The starting nanobody sat against a helix and the following loop of its target, the UPF0310 protein ASC76_22905 from Pseudomonadota, meeting them with CDR2, CDR3 and a little framework.

Target sequence: MADWIAVASAEHVEIGRRLGFMQVGHGKGAPLKRLHAGDRVAYYSPVRVFGGKDFCQAFTAVGTVRDERVYQGDMGGGFQPFRRDVDWFDAQEAPIRPLLESLAFIDGKTNWGYAFRFGLLKVSADDMDVIAAAMRANVPVDA

Starting nanobody: QVQLVESGGGLVQAGGSLRLSCAASGFTISDYSMAWFRRAPGKEREFVAAILRVGDLTFYTDSVKGRFTISRDHAKNTVSLQMNSLRPEDTAVYYCAAAERFEFSERSFDYWGQGTRVTVSA

The predicted pose of the binder on its target:
């Protein structure tokens, strides 16, 4: 069982949340093959909209990888991004800045965004627990 | 047998304080992340506070931040919730819960208490 952070704009994350999948690296397949069923994944969103000016700087989704299947979607115009199905939890976004001192994978406060440069990174179970707790703290939970 | 037992609930006037306690038996709380949840009349159960196994890091829902403090006593095997500056909106049944990992699955916590009622009058 492994724990991962993927990087995407908040708007792209919302699409995946609603439809039950994830994409990374603008639809790359090779990074998705590193994940396994039951692994936890969280999205970090630096911006609201890809290429836009609205910063988000928050964790925007958290869930578990559903199965081992890596498949292609069809988004028109020849764009067939690779996807994995994810069971996304009900969670609210959690800003990263209050968490910087609590996340071991963060190397320092001044250049913390560098950790997200490759679009998918493996993190410790303890770091994922911090993220999940922060995201649950901002929403009501089920009964 | 694993058991969580909440105590310390009651009736209090707005602006007052209460301290809830959760006694654990059948397991060691230091191996778990501990949390408080609450259910107000006619509403869904909601997260209130957590204290993680990792470093005793604490998290609070926005509506209680600065007013509530979660803590645990490893020697007594208890978790507490100090509730200050109570408001009528804090009226609920409060539940203690434990999880080996802090997850969001439908049954995200392995063990639950029966709850203790808190009523905050105007």
């Amino acid at each position: 069982m492994a724990d991962w952070i993927a990087v995407a704009s908040a708007e792209h994350v919302e699409i995946g949340r609603r439809l039950g999948f994830m994409q990374v690296g603008h639809g790359k397949g090779a990074p998705l093959k590193r994940l396994h069923a039951g692994d936890r994944v969280a999205y970090y969103s630096p911006v609201r909209v890809f290429g836009g000016k609205d910063f988000c700087q928050a964790f925007t989704a958290v869930g578990t990888v559903r199965d081992e299947r890596v498949y292609q979607g069809d988004m028109g115009g020849g764009f067939q991004p690779f996807r994995r199905d994810v069971d996304w939890f009900d969670a609210q976004e959690a800003p990263i800045r209050p968490l910087l001192e609590s996340l071991a994978f963060i190397d320092g406060k001044t250049n913390w965004g560098y950790a997200f440069r490759f679009g998918l990174l493996k993190v410790s179970a303890d770091d994922m627990d911090v993220i999940a707790a922060a995201m649950r703290a901002n929403v009501p939970v089920d009964a | 047998q694993v058991q969580l037992v909440e105590s310390g609930g009651g009736l209090v006037q707005a602006g007052g304080s209460l301290r809830l306690s959760c006694a654990a038996s059948g397991f060691t709380i230091s191996d778990y992340s501990m949390a408080w949840f609450r259910r107000a009349p006619g509403k869904e159960r909601e997260f209130v506070a957590a204290i993680l196994r990792v470093g005793d890091l604490t998290f609070y829902t926005d509506s209680v931040k600065g007013r509530f403090t979660i803590s645990r006593d490893h020697a007594k095997n208890t978790v507490s919730l100090q509730m200050n500056s109570l408001r009528p909106e804090d009226t609920a049944v409060y539940y203690c819960a434990a999880a080996e990992r802090f997850e969001f699955s439908e049954r995200s916590f392995d063990y639950w208490g029966q709850g203790t009622r808190v009523t905050v009058s105007a």

With each chain numbered sequentially rather than by an antibody scheme, CDR2 lay along target Asp126 to Ala134, and its Arg53 formed a salt bridge with Asp126. In CDR3, Phe102 and Phe104 covered the surface around target Ala132, while Arg101 lay near target Arg40. Framework Phe37 and Phe47 leaned on target Arg136. All structures and binding effects described here were computed, and none was measured experimentally.

The first variant, F109Q, changed a CDR3 phenylalanine that had no stable contact with the target. Predicted affinity was far lower, and no reliable binding mode emerged. Target contacts did not explain this, though the ring may have supported the CDR3 loop from within.

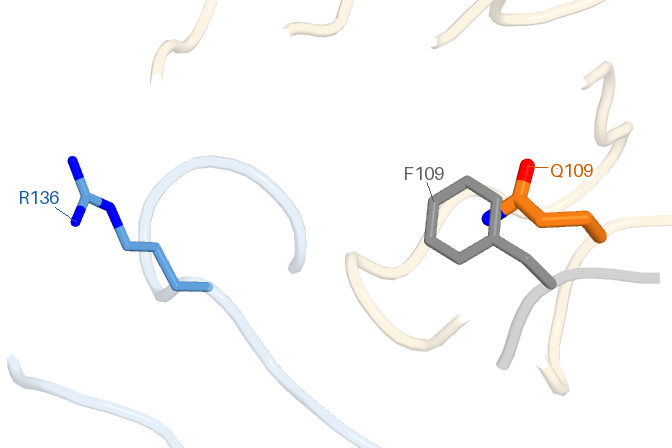
F109Q is shown with target Arg136, with the old side chain gray, the new one orange and the target blue. Dashes in these pictures mark polar contacts in a single prediction; the text follows the consensus of the predictions, so the two can differ.

G55K/E103L replaced Gly55, which made no consistent contact, and Glu103, which only grazed target Arg40 and Arg136. The pair was predicted to improve binding and became the template, the design on which further mutations were made. Lys55 hydrogen-bonded to the backbone of target Glu101, and Leu103 packed against target Phe89, plausibly a better partner for leucine than for a carboxylate. The nanobody also shifted: Phe37 and Phe47 lost their contacts, Val54 reached target Val130, and Arg101 settled against target Met1 and Arg40. Either mutation could have driven the gain.

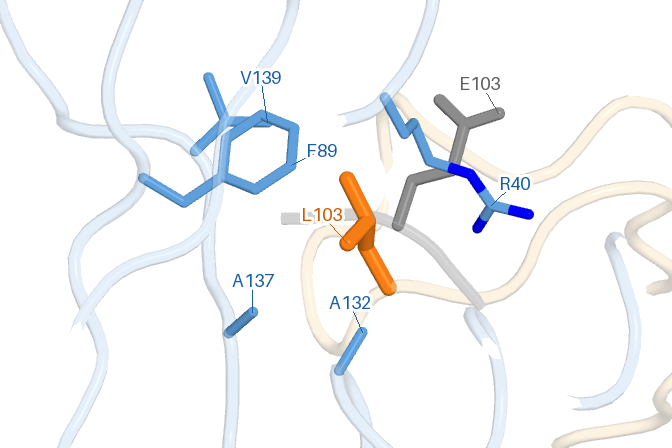
E103L is shown with target Arg40, Phe89, Ala132, Ala137 and Val139.

In V54S/F104V, the outgoing Val54 had rested on target Asp126 and Val130, and Phe104 on target Ala133 and Arg136, with a main-chain hydrogen bond to Ala137. This variant outperformed the template in silico and replaced it. Ser54 stayed on Asp126, Val104 kept the Arg136 contact and the hydrogen bond, and binder Arg107 reached target Val139. A small polar residue may have suited the aspartate, or less bulk may have let CDR3 settle.

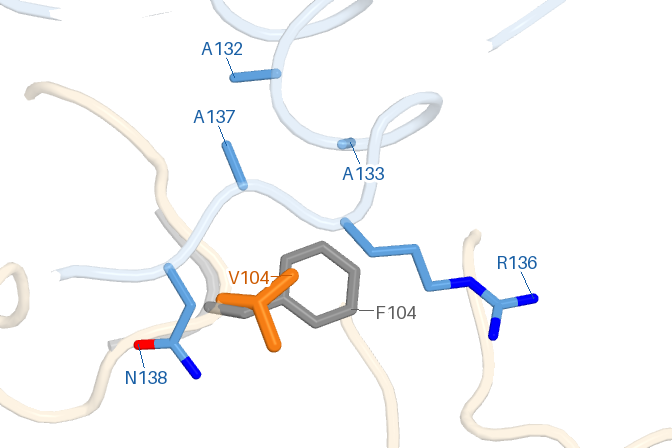
F104V is shown with target Ala132, Ala133 and Arg136 to Asn138.

F59Y/F102V altered two rings on the target helix: Phe59 lay on Ala133 and Ala134, while Phe102 lay on Asp129 and Ala133 and bonded to Asp129 through its backbone. The change was predicted to be severely damaging. The nanobody could not be placed with confidence, perhaps because valine covered too little helix or the added hydroxyl was buried against alanines.

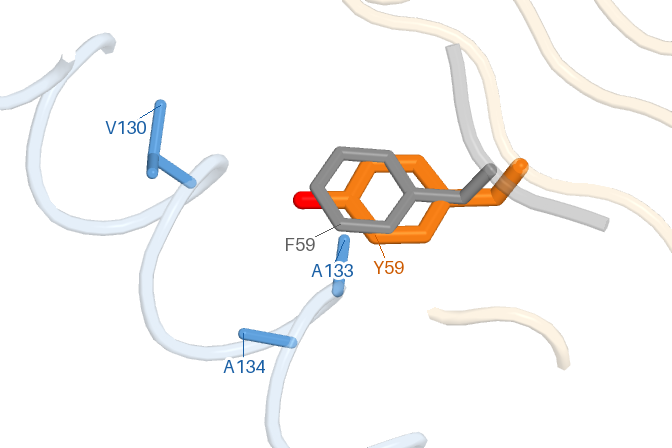
F59Y is shown with target Val130, Ala133 and Ala134.

R101W exchanged an arginine that packed against target Met1 and Arg40 and formed a salt bridge with Asp3. Predicted affinity fell sharply, and no convincing complex formed. Despite the like charge of nearby Arg40, the arginine's pairing with Asp3 was probably valuable.

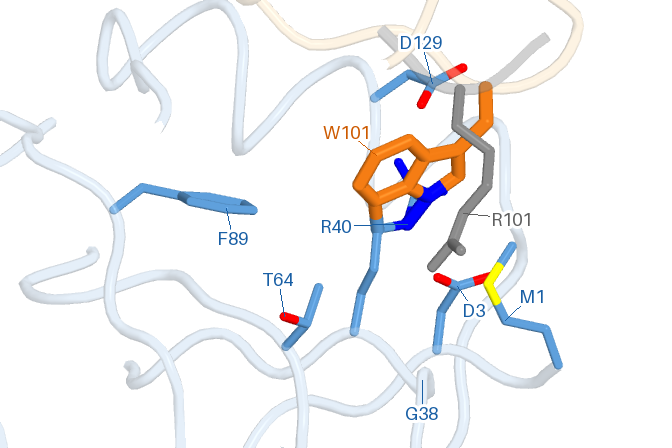
R101W is shown with target residues including Met1, Asp3, Gly38 and Arg40.

V104M lengthened a residue that touched target Arg136 and shared a main-chain hydrogen bond with Ala137. It was predicted to be advantageous and was carried forward. Methionine kept both interactions and also reached target Ala133, while the backbone of binder Tyr60 gained a hydrogen bond to Arg136. The flexible, unbranched chain probably filled space that valine had left open.

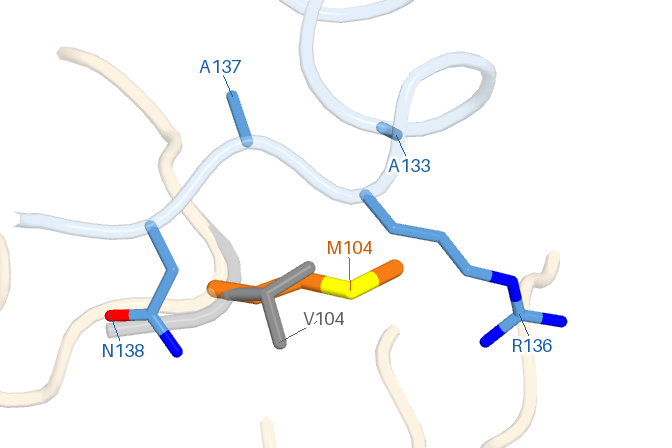
V104M is shown with target Ala133, Arg136, Ala137 and Asn138.

R53Y/S54R changed the binder residues at target Asp126, where Arg53 made its salt bridge and Ser54 packed. The variant underperformed badly in silico and had no dependable pose. Moving the positive charge one position along apparently could not replace the salt bridge, although crowding by the new side chains was also possible.

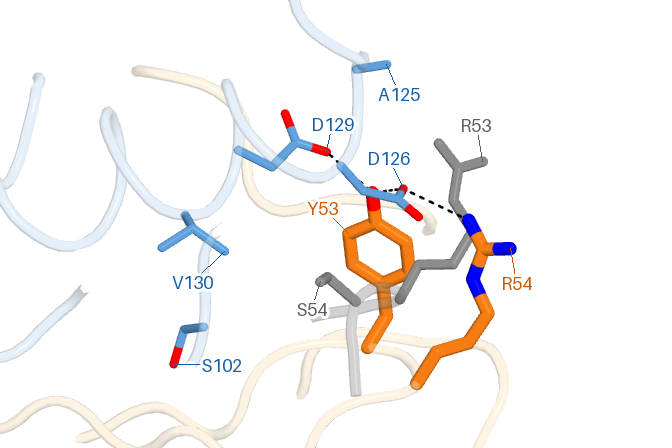
R53Y/S54R is shown with target Ser102, Ala125, Asp126, Asp129 and Val130.

R101H/S105T came next. In this template, Arg101 also hydrogen-bonded to the backbone of target Gly38, and Ser105 lay against target Asn138 and Val139. The mutations were predicted to impair binding greatly. His101 retained only Met1 and Thr105 only Val139. Binder Phe102 lost a backbone hydrogen bond to target Arg40, and binder Arg107 left Val139. Histidine, shorter and mostly neutral, presumably could not sustain arginine's polar network, though threonine may have contributed to the loss.

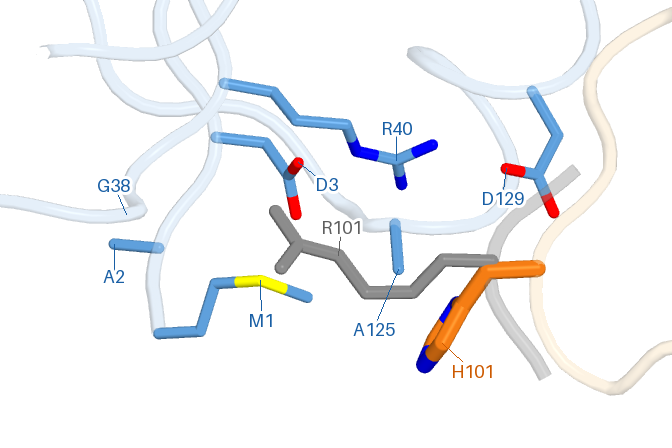
R101H is shown with target residues including Met1, Asp3, Gly38 and Arg40.

R101F/S105R removed the arginine paired with target Asp3 and introduced another where serine had touched target Asn138 and Val139. Predicted affinity was much lower, with no trustworthy placement. Net charge was unchanged, suggesting that where the charge sat mattered more than the total.

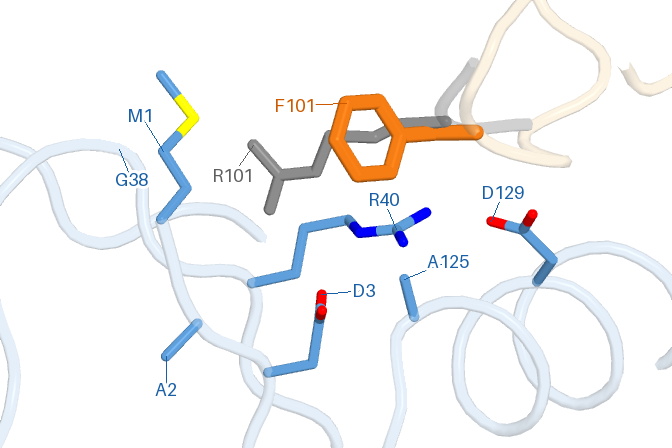
R101F, overlaid on the earlier design's pose, is shown with target residues including Met1, Asp3 and Arg40.

R101A cut the side chain that engaged target Met1, Asp3, Gly38 and Arg40 down to a methyl group. It was predicted to be highly damaging. Alanine merely brushed target Arg40 and Asp129. Since small and bulky replacements alike fared poorly, the loss of arginine's own interactions was a likelier explanation than crowding.

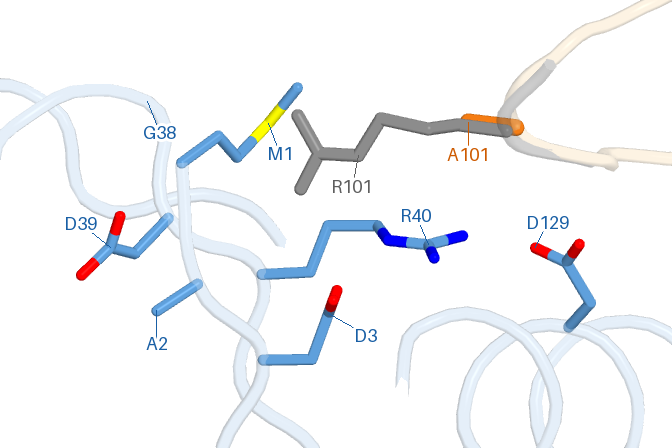
R101A is shown with target Met1 to Asp3, Gly38 to Arg40, and Asp129.

R53K/L103F swapped the arginine bridging to target Asp126 and the leucine resting on target Phe89. The pair was predicted to be tolerated, with essentially no change, and the template was kept. Lys53 scarcely reached Asp126, whereas Phe103 spread across target Arg40, Phe89, Ala132 and Ala137. Broader packing may have offset the lost salt bridge, or both effects may have been small.

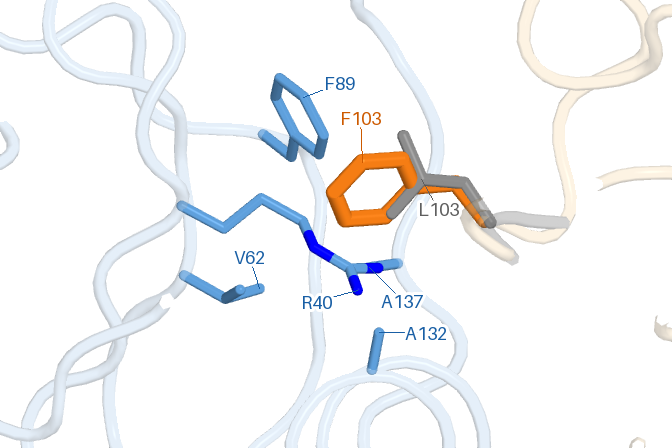
L103F is shown with target Arg40, Val62, Phe89, Ala132 and Ala137.

K55G/M104L replaced the lysine bonded to the backbone of target Glu101 and the methionine lying on target Ala133 and Arg136. In silico it underperformed by a wide margin. Gly55 made no lasting contact, and Leu104 lost Ala133 while keeping Arg136 and the main-chain bond to target Ala137. Shorter reach at either position could have been responsible.

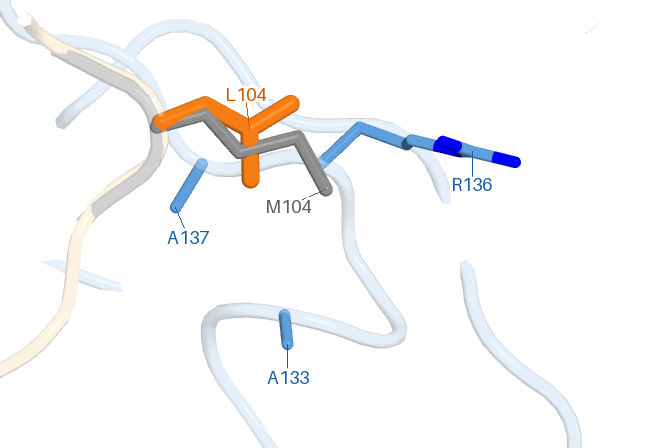
M104L is shown with target Ala133, Arg136 and Ala137.

In L52R/R101Y, the leucine had packed against target Asp129 and Val130, and the arginine had bonded to target Asp3 and Gly38. Predicted affinity dropped steeply, leaving no well-defined complex. This fitted the other replacements of Arg101, so the effect of a charge at position 52 remained unknown.

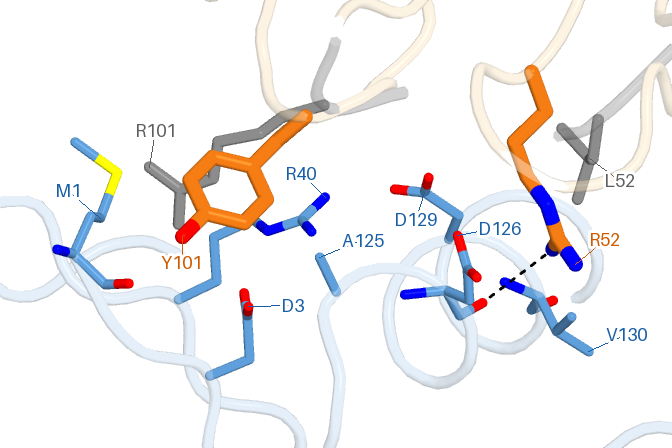
L52R/R101Y is shown with target residues including Asp3, Arg40, Asp129 and Val130.

S54I/F102Y changed the serine beside target Asp126 and the phenylalanine on target Asp129 and Ala133. It was predicted to impair binding severely. Both new residues kept that packing, but Tyr102 lacked the backbone hydrogen bonds to target Arg40 and Asp129, and binder Arg101 lost its bond to Gly38. The hydroxyl may have displaced CDR3, or isoleucine may have suited the aspartate poorly.

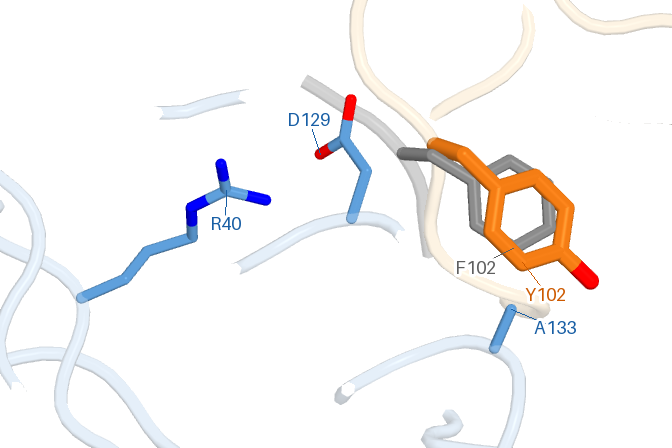
F102Y is shown with target Arg40, Asp129 and Ala133.

S54K/F102M put flexible chains at the same sites, facing target Asp126 and target Asp129 and Ala133, respectively. Predicted affinity was far lower, and the nanobody found no credible pose. Position 102 may have needed phenylalanine's particular shape, though it was never mutated alone.

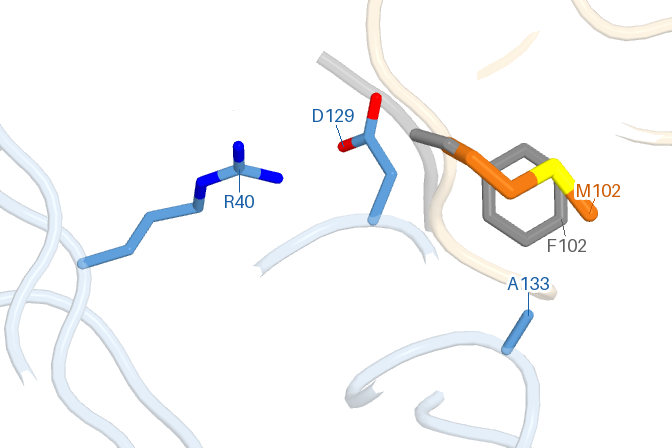
F102M is shown with target Arg40, Asp129 and Ala133.

The best design overall carried V54S/G55K/E103L/F104M relative to the start. It far outperformed the starting nanobody in silico, and its interface was modelled with moderate confidence.

Final nanobody: QVQLVESGGGLVQAGGSLRLSCAASGFTISDYSMAWFRRAPGKEREFVAAILRSKDLTFYTDSVKGRFTISRDHAKNTVSLQMNSLRPEDTAVYYCAAAERFLMSERSFDYWGQGTRVTVSA

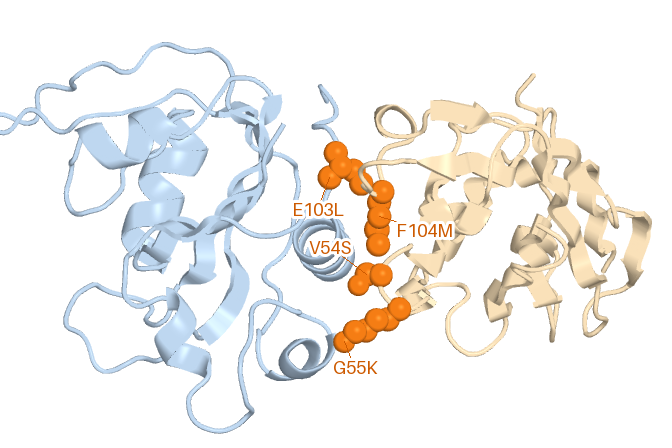
The final complex is shown with the target pale blue, the binder pale orange and side chains that differ from the start as orange spheres.

The predictions favored a binder that covered the target helix with hydrophobic side chains and secured its edges with polar ones. The clearest preference was for Arg101, reaching target Asp3 and the Gly38 backbone. At 104, methionine on target Ala133 and Arg136 was preferred to valine, and position 103 accommodated leucine or phenylalanine against target Phe89. On the evidence of paired mutations only, the predictions also favored keeping Leu52, Phe59 and Phe102 on the helix, Arg53 and a small Ser54 beside target Asp126, and Lys55 at the backbone of target Glu101. They argued against replacing Arg101, against combinations that enlarged residue 54 or altered Phe102, and against glutamine in place of Phe109, even though that ring made no steady contact with the target.